Researcher: A methionine on one of the target's helices stands out at this site, with two binder loops resting against it. The target is a PRD domain-containing protein from Bacillaceae: MNKLEMNKKLTILLEGQIITKQAYDVTNQTYDFLAAKFNKEPIENSEMFWTHMCMALARIEKGEELEGPSQAVVDDIYQTPYMEEIKEVIEFVKDQLHHEFPKEEQDYFYLHLHGVMENNK

The binder is a nanobody, numbered sequentially along its chain, and starts as: QVQLQESGGGLVQAGGSLRLSCAASGRTLGIEIMAWFRQTPGKEREFVAAIMMFYVGTLYADSVKGRLTISRGNAKNTVSLQMNVLKPDDTAVYYCAALLLYWIKNSRYWGQGTQVTVSS

Predicted structure:
């Protein structure tokens, strides 16, 4: 997905009041961060991640709770070969959002970002 | 084309509960988000709740947080809105929406709406 295609999706969600302006902005900033990290555009097979991310950021801002993945999924997440890279992305997002991540949200970010790393590294 | 059918609206006393349901049919492949909106006369539709259809994730408007719950139904491409502790201010036409946010074609489909009336 290129940045223009992502922006069209995010605009629909923002205009529908489903996500916040801050979620929209931080998601755009994260696209640029990942594109620089991979040294390429488009970021392949990332469509579902961007939708998850912008909704997750809006939840975090509002303090809404989310049920986390099953313990089996959580255990698999910790075996990702991309642990350091994923941590870097998550810390960037926390800095831009000015929020800590609940554990459940962080677990889902690891799950999605593992897939993004697999498709783009 | 996607068709959306809402059900479960009606008249209820303040403090009561209703359960709305929405079923999507037709070309439902690629529905990424299903959502509820509501509209009172003379106002724009406002967001109520959304749920991701392929992944875990919900989101609520601040005005309904803790009282309304969106969930997937038992049938494929079905969502429900459990509405508890209803207030007169919740009186509106409730619309189901399906969002196809796929990279080639971004489409938003609406149901015909179901009336919810909360009496004092």
């Amino acid at each position: 997905m290129n940045k223009l295609e992502m922006n069209k999706k995010l605009t629909i969600l923002l205009e529908g009041q489903i996500i916040t302006k801050q979620a929209y902005d931080v998601t755009n900033q994260t696209y640029d961060f990942l594109a620089a990290k991979f040294n390429k555009e488009p970021i392949e097979n990332s469509e579902m991640f961007w939708t998850h991310m912008c909704m997750a950021l809006a939840r975090i801002e509002k303090g809404e709770e989310l049920e986390g993945p099953s313990q089996a999924v959580v255990d698999d997440i910790y075996q990702t070969p991309y642990m350091e890279e994923i941590k870097e992305v998550i810390e960037f997002v926390k800095d831009q959002l000015h929020h800590e991540f609940p554990k459940e949200e962080q677990d889902y970010f690891y799950l999605h970002l593992h897939g993004v790393m697999e498709n783009n590294k | 084309q996607v068709q959306l059918q809402e059900s479960g609206g009606g008249l209820v006393q303040a403090g009561g509960s209703l359960r709305l349901s929405c079923a999507a049919s037709g070309r439902t492949l690629g529905i990424e988000i299903m959502a509820w909106f509501r509209q009172t006369p003379g106002k724009e539709r406002e967001f109520v709740a959304a749920i991701m259809m392929f992944y875990v994730g919900t989101l609520y408007a601040d005005s309904v947080k803790g009282r309304l719950t969106i969930s997937r139904g038992n049938a494929k491409n079905t969502v429900s809105l459990q509405m508890n502790v209803l207030k007169p201010d919740d009186t509106a036409v409730y619309y189901c929406a399906a969002l196809l946010l796929y990279w080639i074609k971004n489409s938003r489909y609406w149901g015909q709406g179901t009336q919810v009336t909360v009496s004092s």

Modeller: That is the target's Met55. All structures and outcomes here are computed from modelled interfaces, not measured.

Researcher: Take Ala50→Pro/Gly57→Ser/Thr58→Trp/Arg108→Tyr. In CDR2, Thr58 makes a backbone hydrogen bond to target Arg59; the other three only graze the target. Is this variant a downgrade?

Modeller: Yes, a large predicted downgrade. No reliable pose emerges, and no single mutation can be blamed.

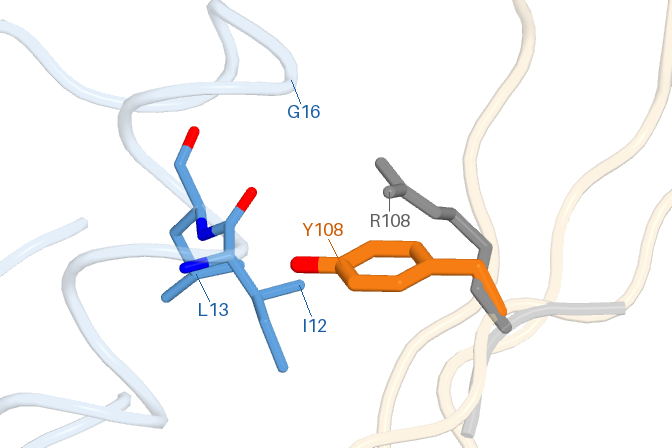
Arg108→Tyr overlaid on the parent pose near target Ile12, Leu13 and Gly16, with the old side chain gray, the new orange and target residues blue. Only one of the repeated predictions is pictured each time, with dashes for its possible hydrogen bonds; some don't hold up in repeat predictions, and the text doesn't count them.

Researcher: Is Ile33→His/Val56→Tyr/Thr58→Met/Leu99→Asn predicted to be a better binder? Ile33 in CDR1 lies against target Thr51 and Met55, and Val56 against target Leu66 and Tyr108. Thr58 has its backbone bond, and Leu99 in CDR3 brushes target Ile12, Leu13 and Ile18.

Modeller: No, it is predicted to be much poorer, with no dependable pose. Putting polar groups against hydrophobic surface may contribute.

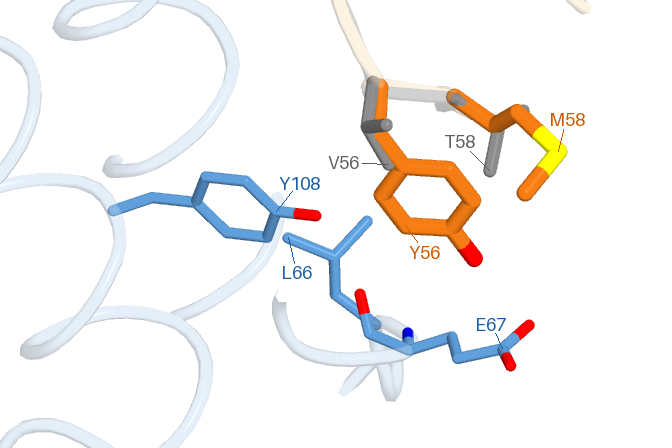
Val56→Tyr/Thr58→Met overlaid on the parent pose near target Leu66, Glu67 and Tyr108.

Researcher: Leu59 in CDR2 sits against target Ile18, Ala58 and Arg59. Is modelled binding worse or better with Leu59→Tyr?

Modeller: Far worse, by prediction, and the pose becomes uncertain. A long ring tipped with a hydroxyl probably suits this niche poorly.

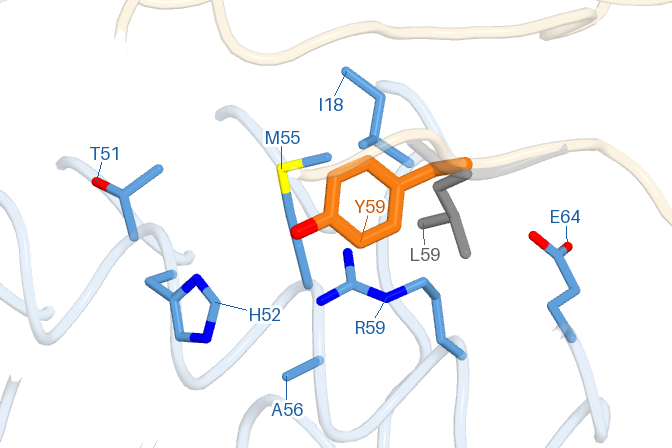
Leu59→Tyr overlaid on the parent pose near target Ile18, Met55 and Arg59.

Researcher: Does Glu32→Asp/Tyr55→Met/Leu59→Asp/Leu99→Ile hurt? Glu32 in CDR1 forms a salt bridge with target Lys9 and a hydrogen bond to target Thr51. Tyr55 in CDR2 touches target Met48 and His112, and both leucines sit as before.

Modeller: Yes, it badly hurts predicted binding, leaving no credible pose. Burying a charge at binder position 59 is one possible cause.

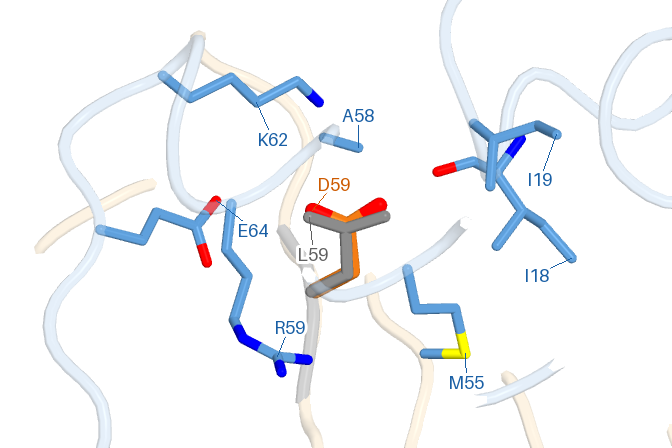
Leu59→Asp overlaid on the parent pose near target Ile18, Ala58 and Arg59.

Researcher: Is the effect of Leu59→Ile, in that same niche, positive, negative or null?

Modeller: Essentially null for predicted affinity, so leucine stays. Isoleucine keeps its partners and adds target Met55 and Lys62, while binder Ile104 reaches target Lys8. Similar size and hydrophobicity seem to matter more than the extra contacts.

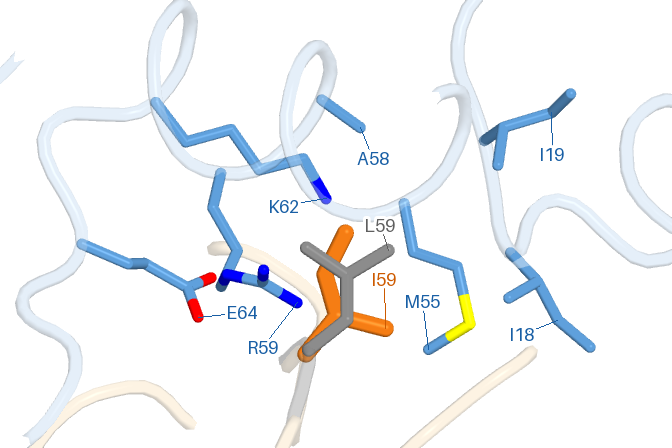
Leu59→Ile among target Ile18, Met55, Ala58, Arg59 and Lys62.

Researcher: Trp103 in CDR3 only skims target Glu5. Is Trp103→Met predicted to bind weaker or stronger?

Modeller: Probably neither; the predictions are roughly equal, and the parent sequence stays. Methionine makes no lasting contact, suggesting the ring contributes little.

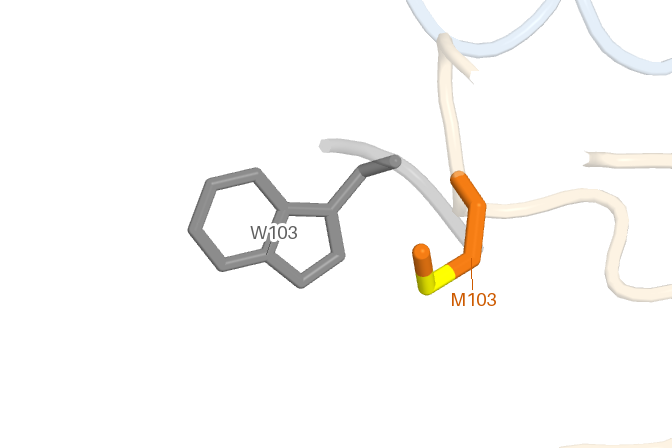
Trp103→Met with the old binder overlaid on the new pose and no target residue close enough to draw.

Researcher: Met52 in CDR2 rests on target Thr51, His52 and Met55. Should Met52→Glu count as a downgrade?

Modeller: No, it is a large predicted upgrade and becomes the parent sequence. Glutamate still lies against target His52 and Met55, but now hydrogen-bonds to that histidine and forms a salt bridge with target Arg59. It probably satisfies polar partners that methionine cannot. Binder Ile33 also gains contact with target Leu13.

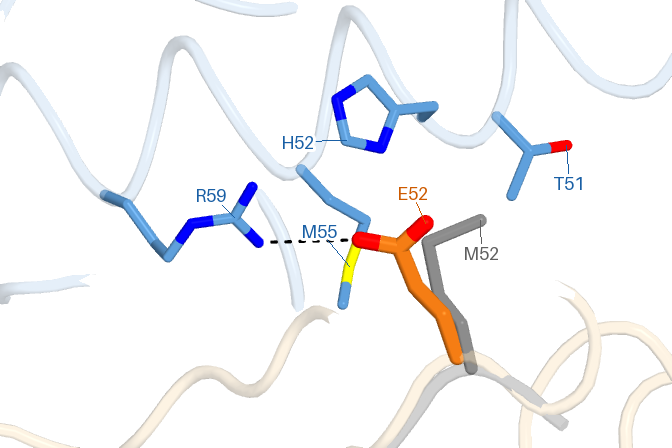
Met52→Glu beside target Thr51, His52, Met55 and Arg59.

Researcher: Is Glu32→Thr/Tyr55→Gln/Leu59→Tyr/Leu99→Ile expected to make a better binder? Glu32 holds target Lys9 and Thr51, Tyr55 meets target Met48 and His112, Leu59 fills its niche, and Leu99 makes only glancing contact.

Modeller: No, a far poorer one in the predictions, without a settled pose. Leu59→Tyr is very costly alone in the starting sequence and could account for this.

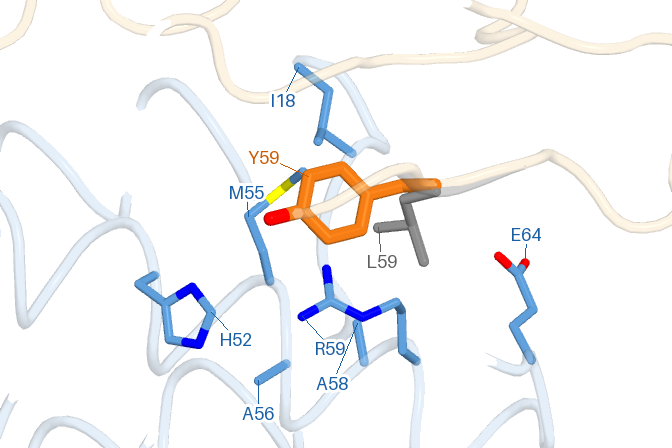
Leu59→Tyr overlaid on the parent pose near target Ile18, Met55, Ala58 and Arg59.

Researcher: Asn106 in CDR3 leans on target Ile12. Is computed binding worse or better with Asn106→Val?

Modeller: Predicted binding is better, and valine is carried forward. It touches target Ile12 and Lys8. A nonpolar side chain likely suits the isoleucine, and the lysine's hydrocarbon stem, better than an amide does.

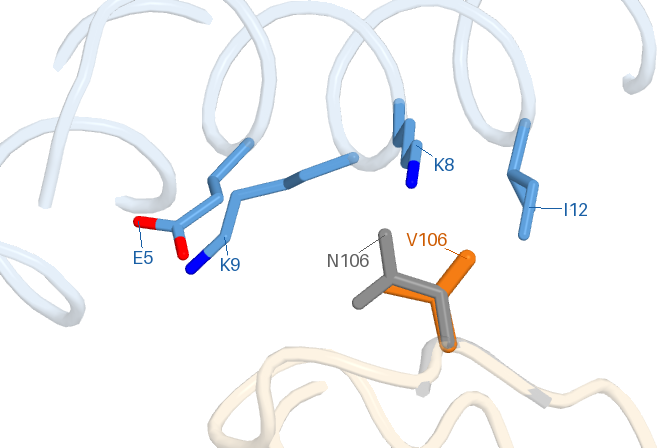
Asn106→Val beside target Lys8, Lys9 and Ile12.

Researcher: Leu99 now rests against target Ile12. Does Leu99→Arg hurt?

Modeller: Yes, it severely hurts modelled binding, and no trustworthy pose remains. A positive charge is probably unwelcome on a hydrophobic patch near target Lys8 and Lys9.

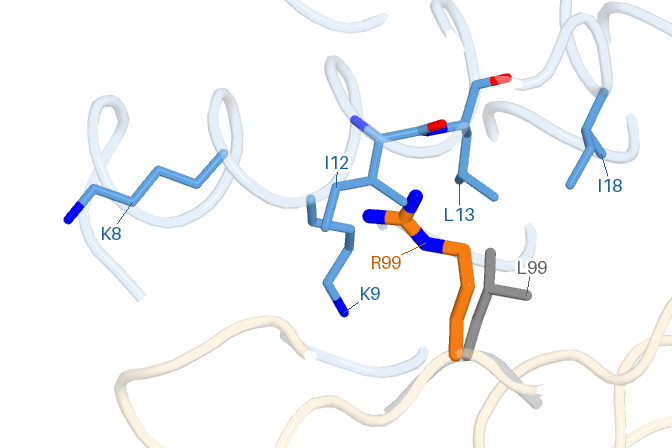
Leu99→Arg overlaid on the parent pose near target Lys8, Lys9, Ile12, Leu13 and Ile18.

Researcher: Gly57 in CDR2 lies just within reach of target Arg59 and Leu66. What is the effect of Gly57→Trp on predicted affinity?

Modeller: Strongly negative, as computed. Tryptophan contacts target His52, Arg59, Tyr108 and His112, but binder Glu52 loses its hydrogen bond to that His52 and its packing against the target. The ring appears to displace a more valuable interaction.

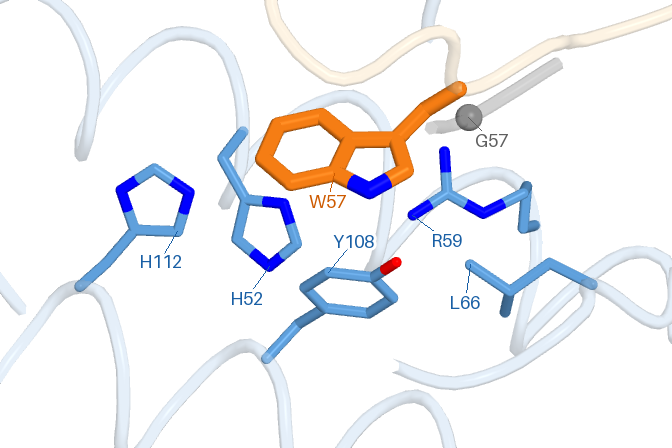
Gly57→Trp among target His52, Arg59, Leu66, Tyr108 and His112.

Researcher: Is Glu32→Val/Phe54→Leu/Tyr102→Ala/Val106→Glu expected to bind weaker or stronger? Glu32 pairs with target Lys9, Phe54 in CDR2 covers target Met48, Tyr102 in CDR3 touches target Glu47 and Met48, and Val106 meets target Lys8 and Ile12.

Modeller: Much weaker, by prediction, with no convincing pose. Valine cannot keep the salt bridge, though that is only one candidate explanation.

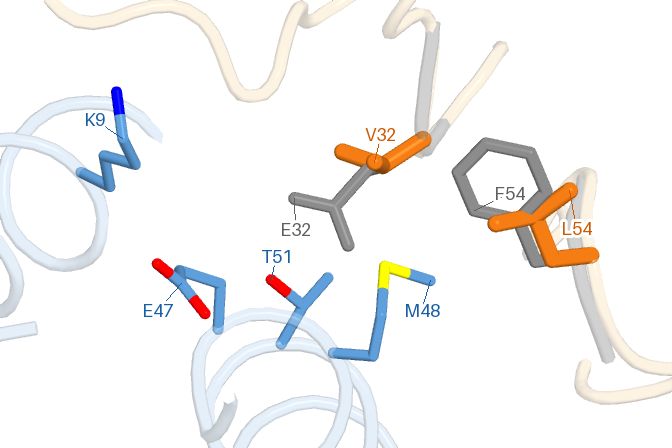
Glu32→Val/Phe54→Leu near target Lys9, Glu47, Met48 and Thr51.

Researcher: Ala50 makes faint contact with target Ile18 and Met55. Is Ala50→Tyr a downgrade?

Modeller: Yes, a steep predicted one, with no reliable pose. There is probably no room for a ring, so faint contact need not mean spare space.

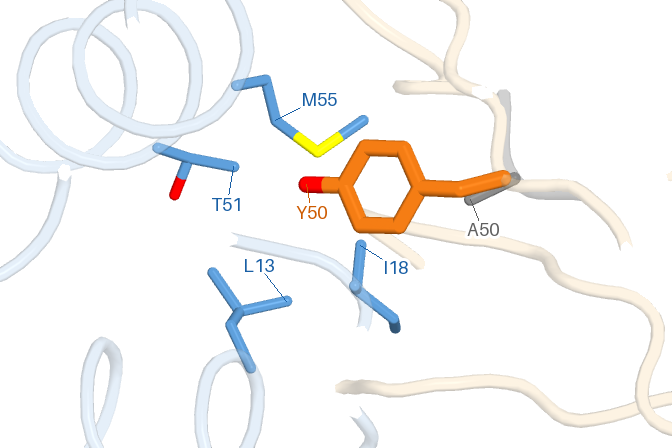
Ala50→Tyr overlaid on the parent pose near target Leu13, Ile18, Thr51 and Met55.

Researcher: Is Glu32→Arg/Glu52→Ser/Phe54→Met/Val56→Trp predicted to be the better binder? The glutamates pair with target Lys9 and Arg59, Phe54 covers target Met48, and Val56 now only brushes its surroundings, including target Leu66 and Tyr108.

Modeller: No, it is expected to be much poorer, and its pose is unresolved. Removing both salt-bridging acids and placing arginine near a lysine plausibly contribute.

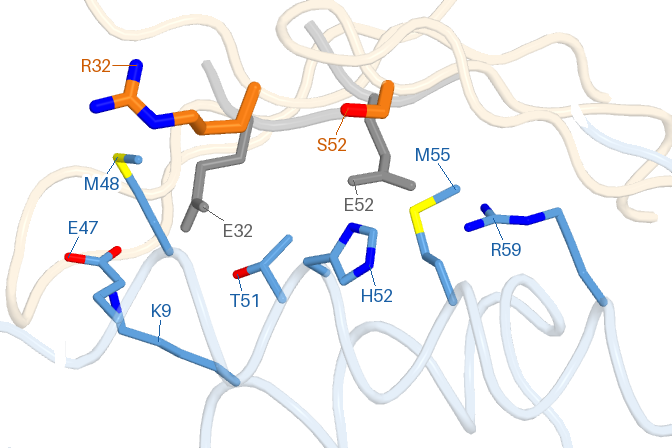
Glu32→Arg/Glu52→Ser near target Lys9, Thr51, His52 and Arg59.

Researcher: Is modelled binding worse or better with Leu99→Tyr, where leucine touches target Ile12?

Modeller: Better, by prediction, and tyrosine joins the parent sequence. It spans target Ile12, Leu13 and Ile18, so a broad, uncharged ring seems to cover this patch more fully. Binder Ala50 settles against target Ile18, although Val106 loses target Ile12.

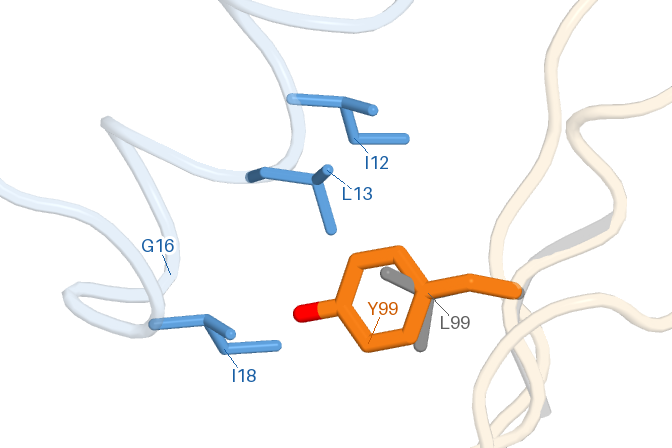
Leu99→Tyr beside target Ile12, Leu13, Gly16 and Ile18.

Researcher: Does Phe54→Pro/Tyr99→Ile/Ile104→Pro/Ser107→Tyr hurt? Phe54 covers target Met48 and Tyr99 spans that patch. In CDR3, Ile104 touches target Glu5 and Ser107 grazes target Ile12.

Modeller: Yes, it hurts predicted binding. Pro54 keeps target Met48, but Ile99 reaches only target Ile12, Pro104 just skims target Lys8, and Tyr107 finds no steady partner. Binder Leu101 also loses its backbone hydrogen bond to target Lys9. Reduced coverage and an altered CDR3 could both matter.

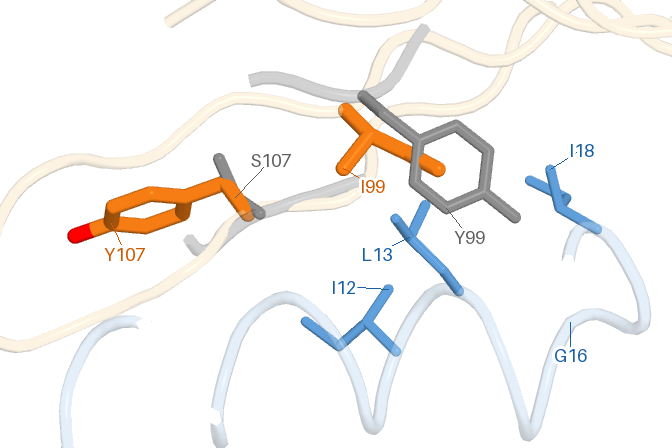
Tyr99→Ile/Ser107→Tyr near target Ile12, Leu13, Gly16 and Ile18.

Researcher: What is the effect of Ile33→Val/Tyr55→Glu/Tyr102→Thr/Trp103→Ser? Ile33 contacts target Leu13, Thr51 and Met55, Tyr55 target His112, and Tyr102 target Glu47 and Met48. Trp103 has no steady partner.

Modeller: Positive for predicted affinity, and all four are kept. Glu55 hydrogen-bonds to target His112, and Ser103 to target Glu47. Val33 retains target Leu13 and Met55, Thr102 only brushes target Met1, and binder Val106 and Arg108 gain target Ile12. The new hydrogen bonds may help, but no mutation is isolated.

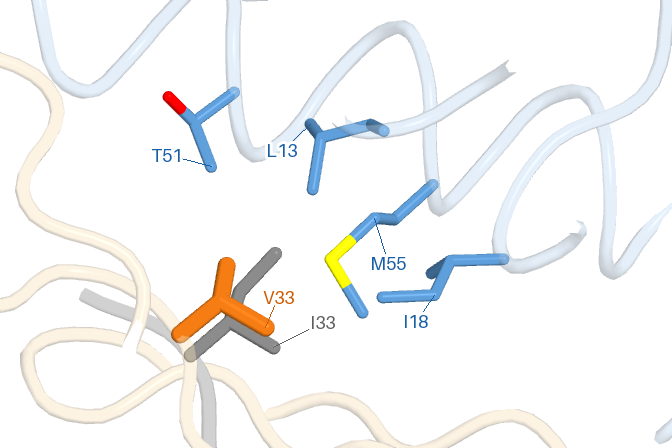
Ile33→Val beside target Leu13, Ile18, Thr51 and Met55.

Researcher: Is Ile51→Leu/Phe54→Tyr/Leu59→Phe/Arg108→Tyr predicted to bind weaker or stronger? Ile51 in CDR2 grazes target Met55, Phe54 covers target Met48, Leu59 fills its niche, and Arg108 touches target Ile12.

Modeller: Weaker, as modelled. Both tyrosines keep the old partners, while Leu51 has none. Phe59 trades target Met55 for Lys62 and Glu64, and binder Tyr60 loses its backbone hydrogen bond to that lysine. The ring may nudge the backbone aside, though the other mutations could contribute.

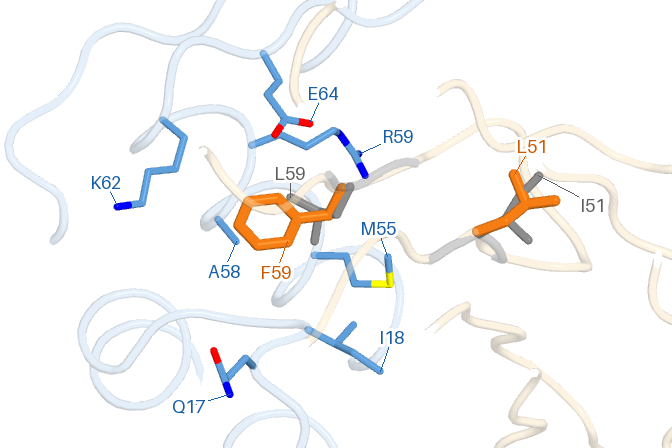
Ile51→Leu/Leu59→Phe near target Ile18, Met55, Arg59, Lys62 and Glu64.

Researcher: Which design comes out best overall?

Modeller: The one carrying Ile33→Val/Met52→Glu/Tyr55→Glu/Leu99→Tyr/Tyr102→Thr/Trp103→Ser/Asn106→Val. It has a confidently modelled interface and is predicted to bind far better than the start: QVQLQESGGGLVQAGGSLRLSCAASGRTLGIEVMAWFRQTPGKEREFVAAIEMFEVGTLYADSVKGRLTISRGNAKNTVSLQMNVLKPDDTAVYYCAAYLLTSIKVSRYWGQGTQVTVSS

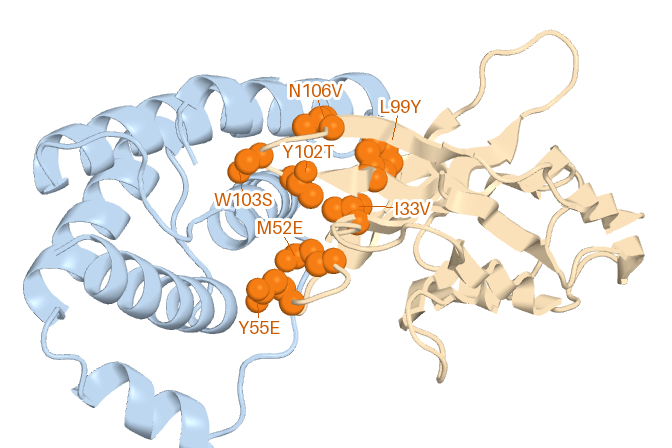
The final complex, with the target pale blue, the binder pale orange and side chains that differ from the start as orange spheres.

Researcher: So what does this target want from a binder?

Modeller: The predictions favor glutamate at binder position 52, facing target His52 and Arg59, and uncharged cover for the hydrophobic surface: tyrosine at 99 over target Ile12, Leu13 and Ile18, valine at 106, and leucine or isoleucine at 59.

The best design also pairs binder Glu32 with target Lys9, Glu55 with target His112, and Ser103 with target Glu47, while Thr58 and Tyr60 supply backbone hydrogen bonds. None of these is tested alone.

The predictions favor keeping binder positions 50 and 57 small, and avoiding rings at 59, positive charge at 99, and any bulk that gains contacts by displacing Glu52.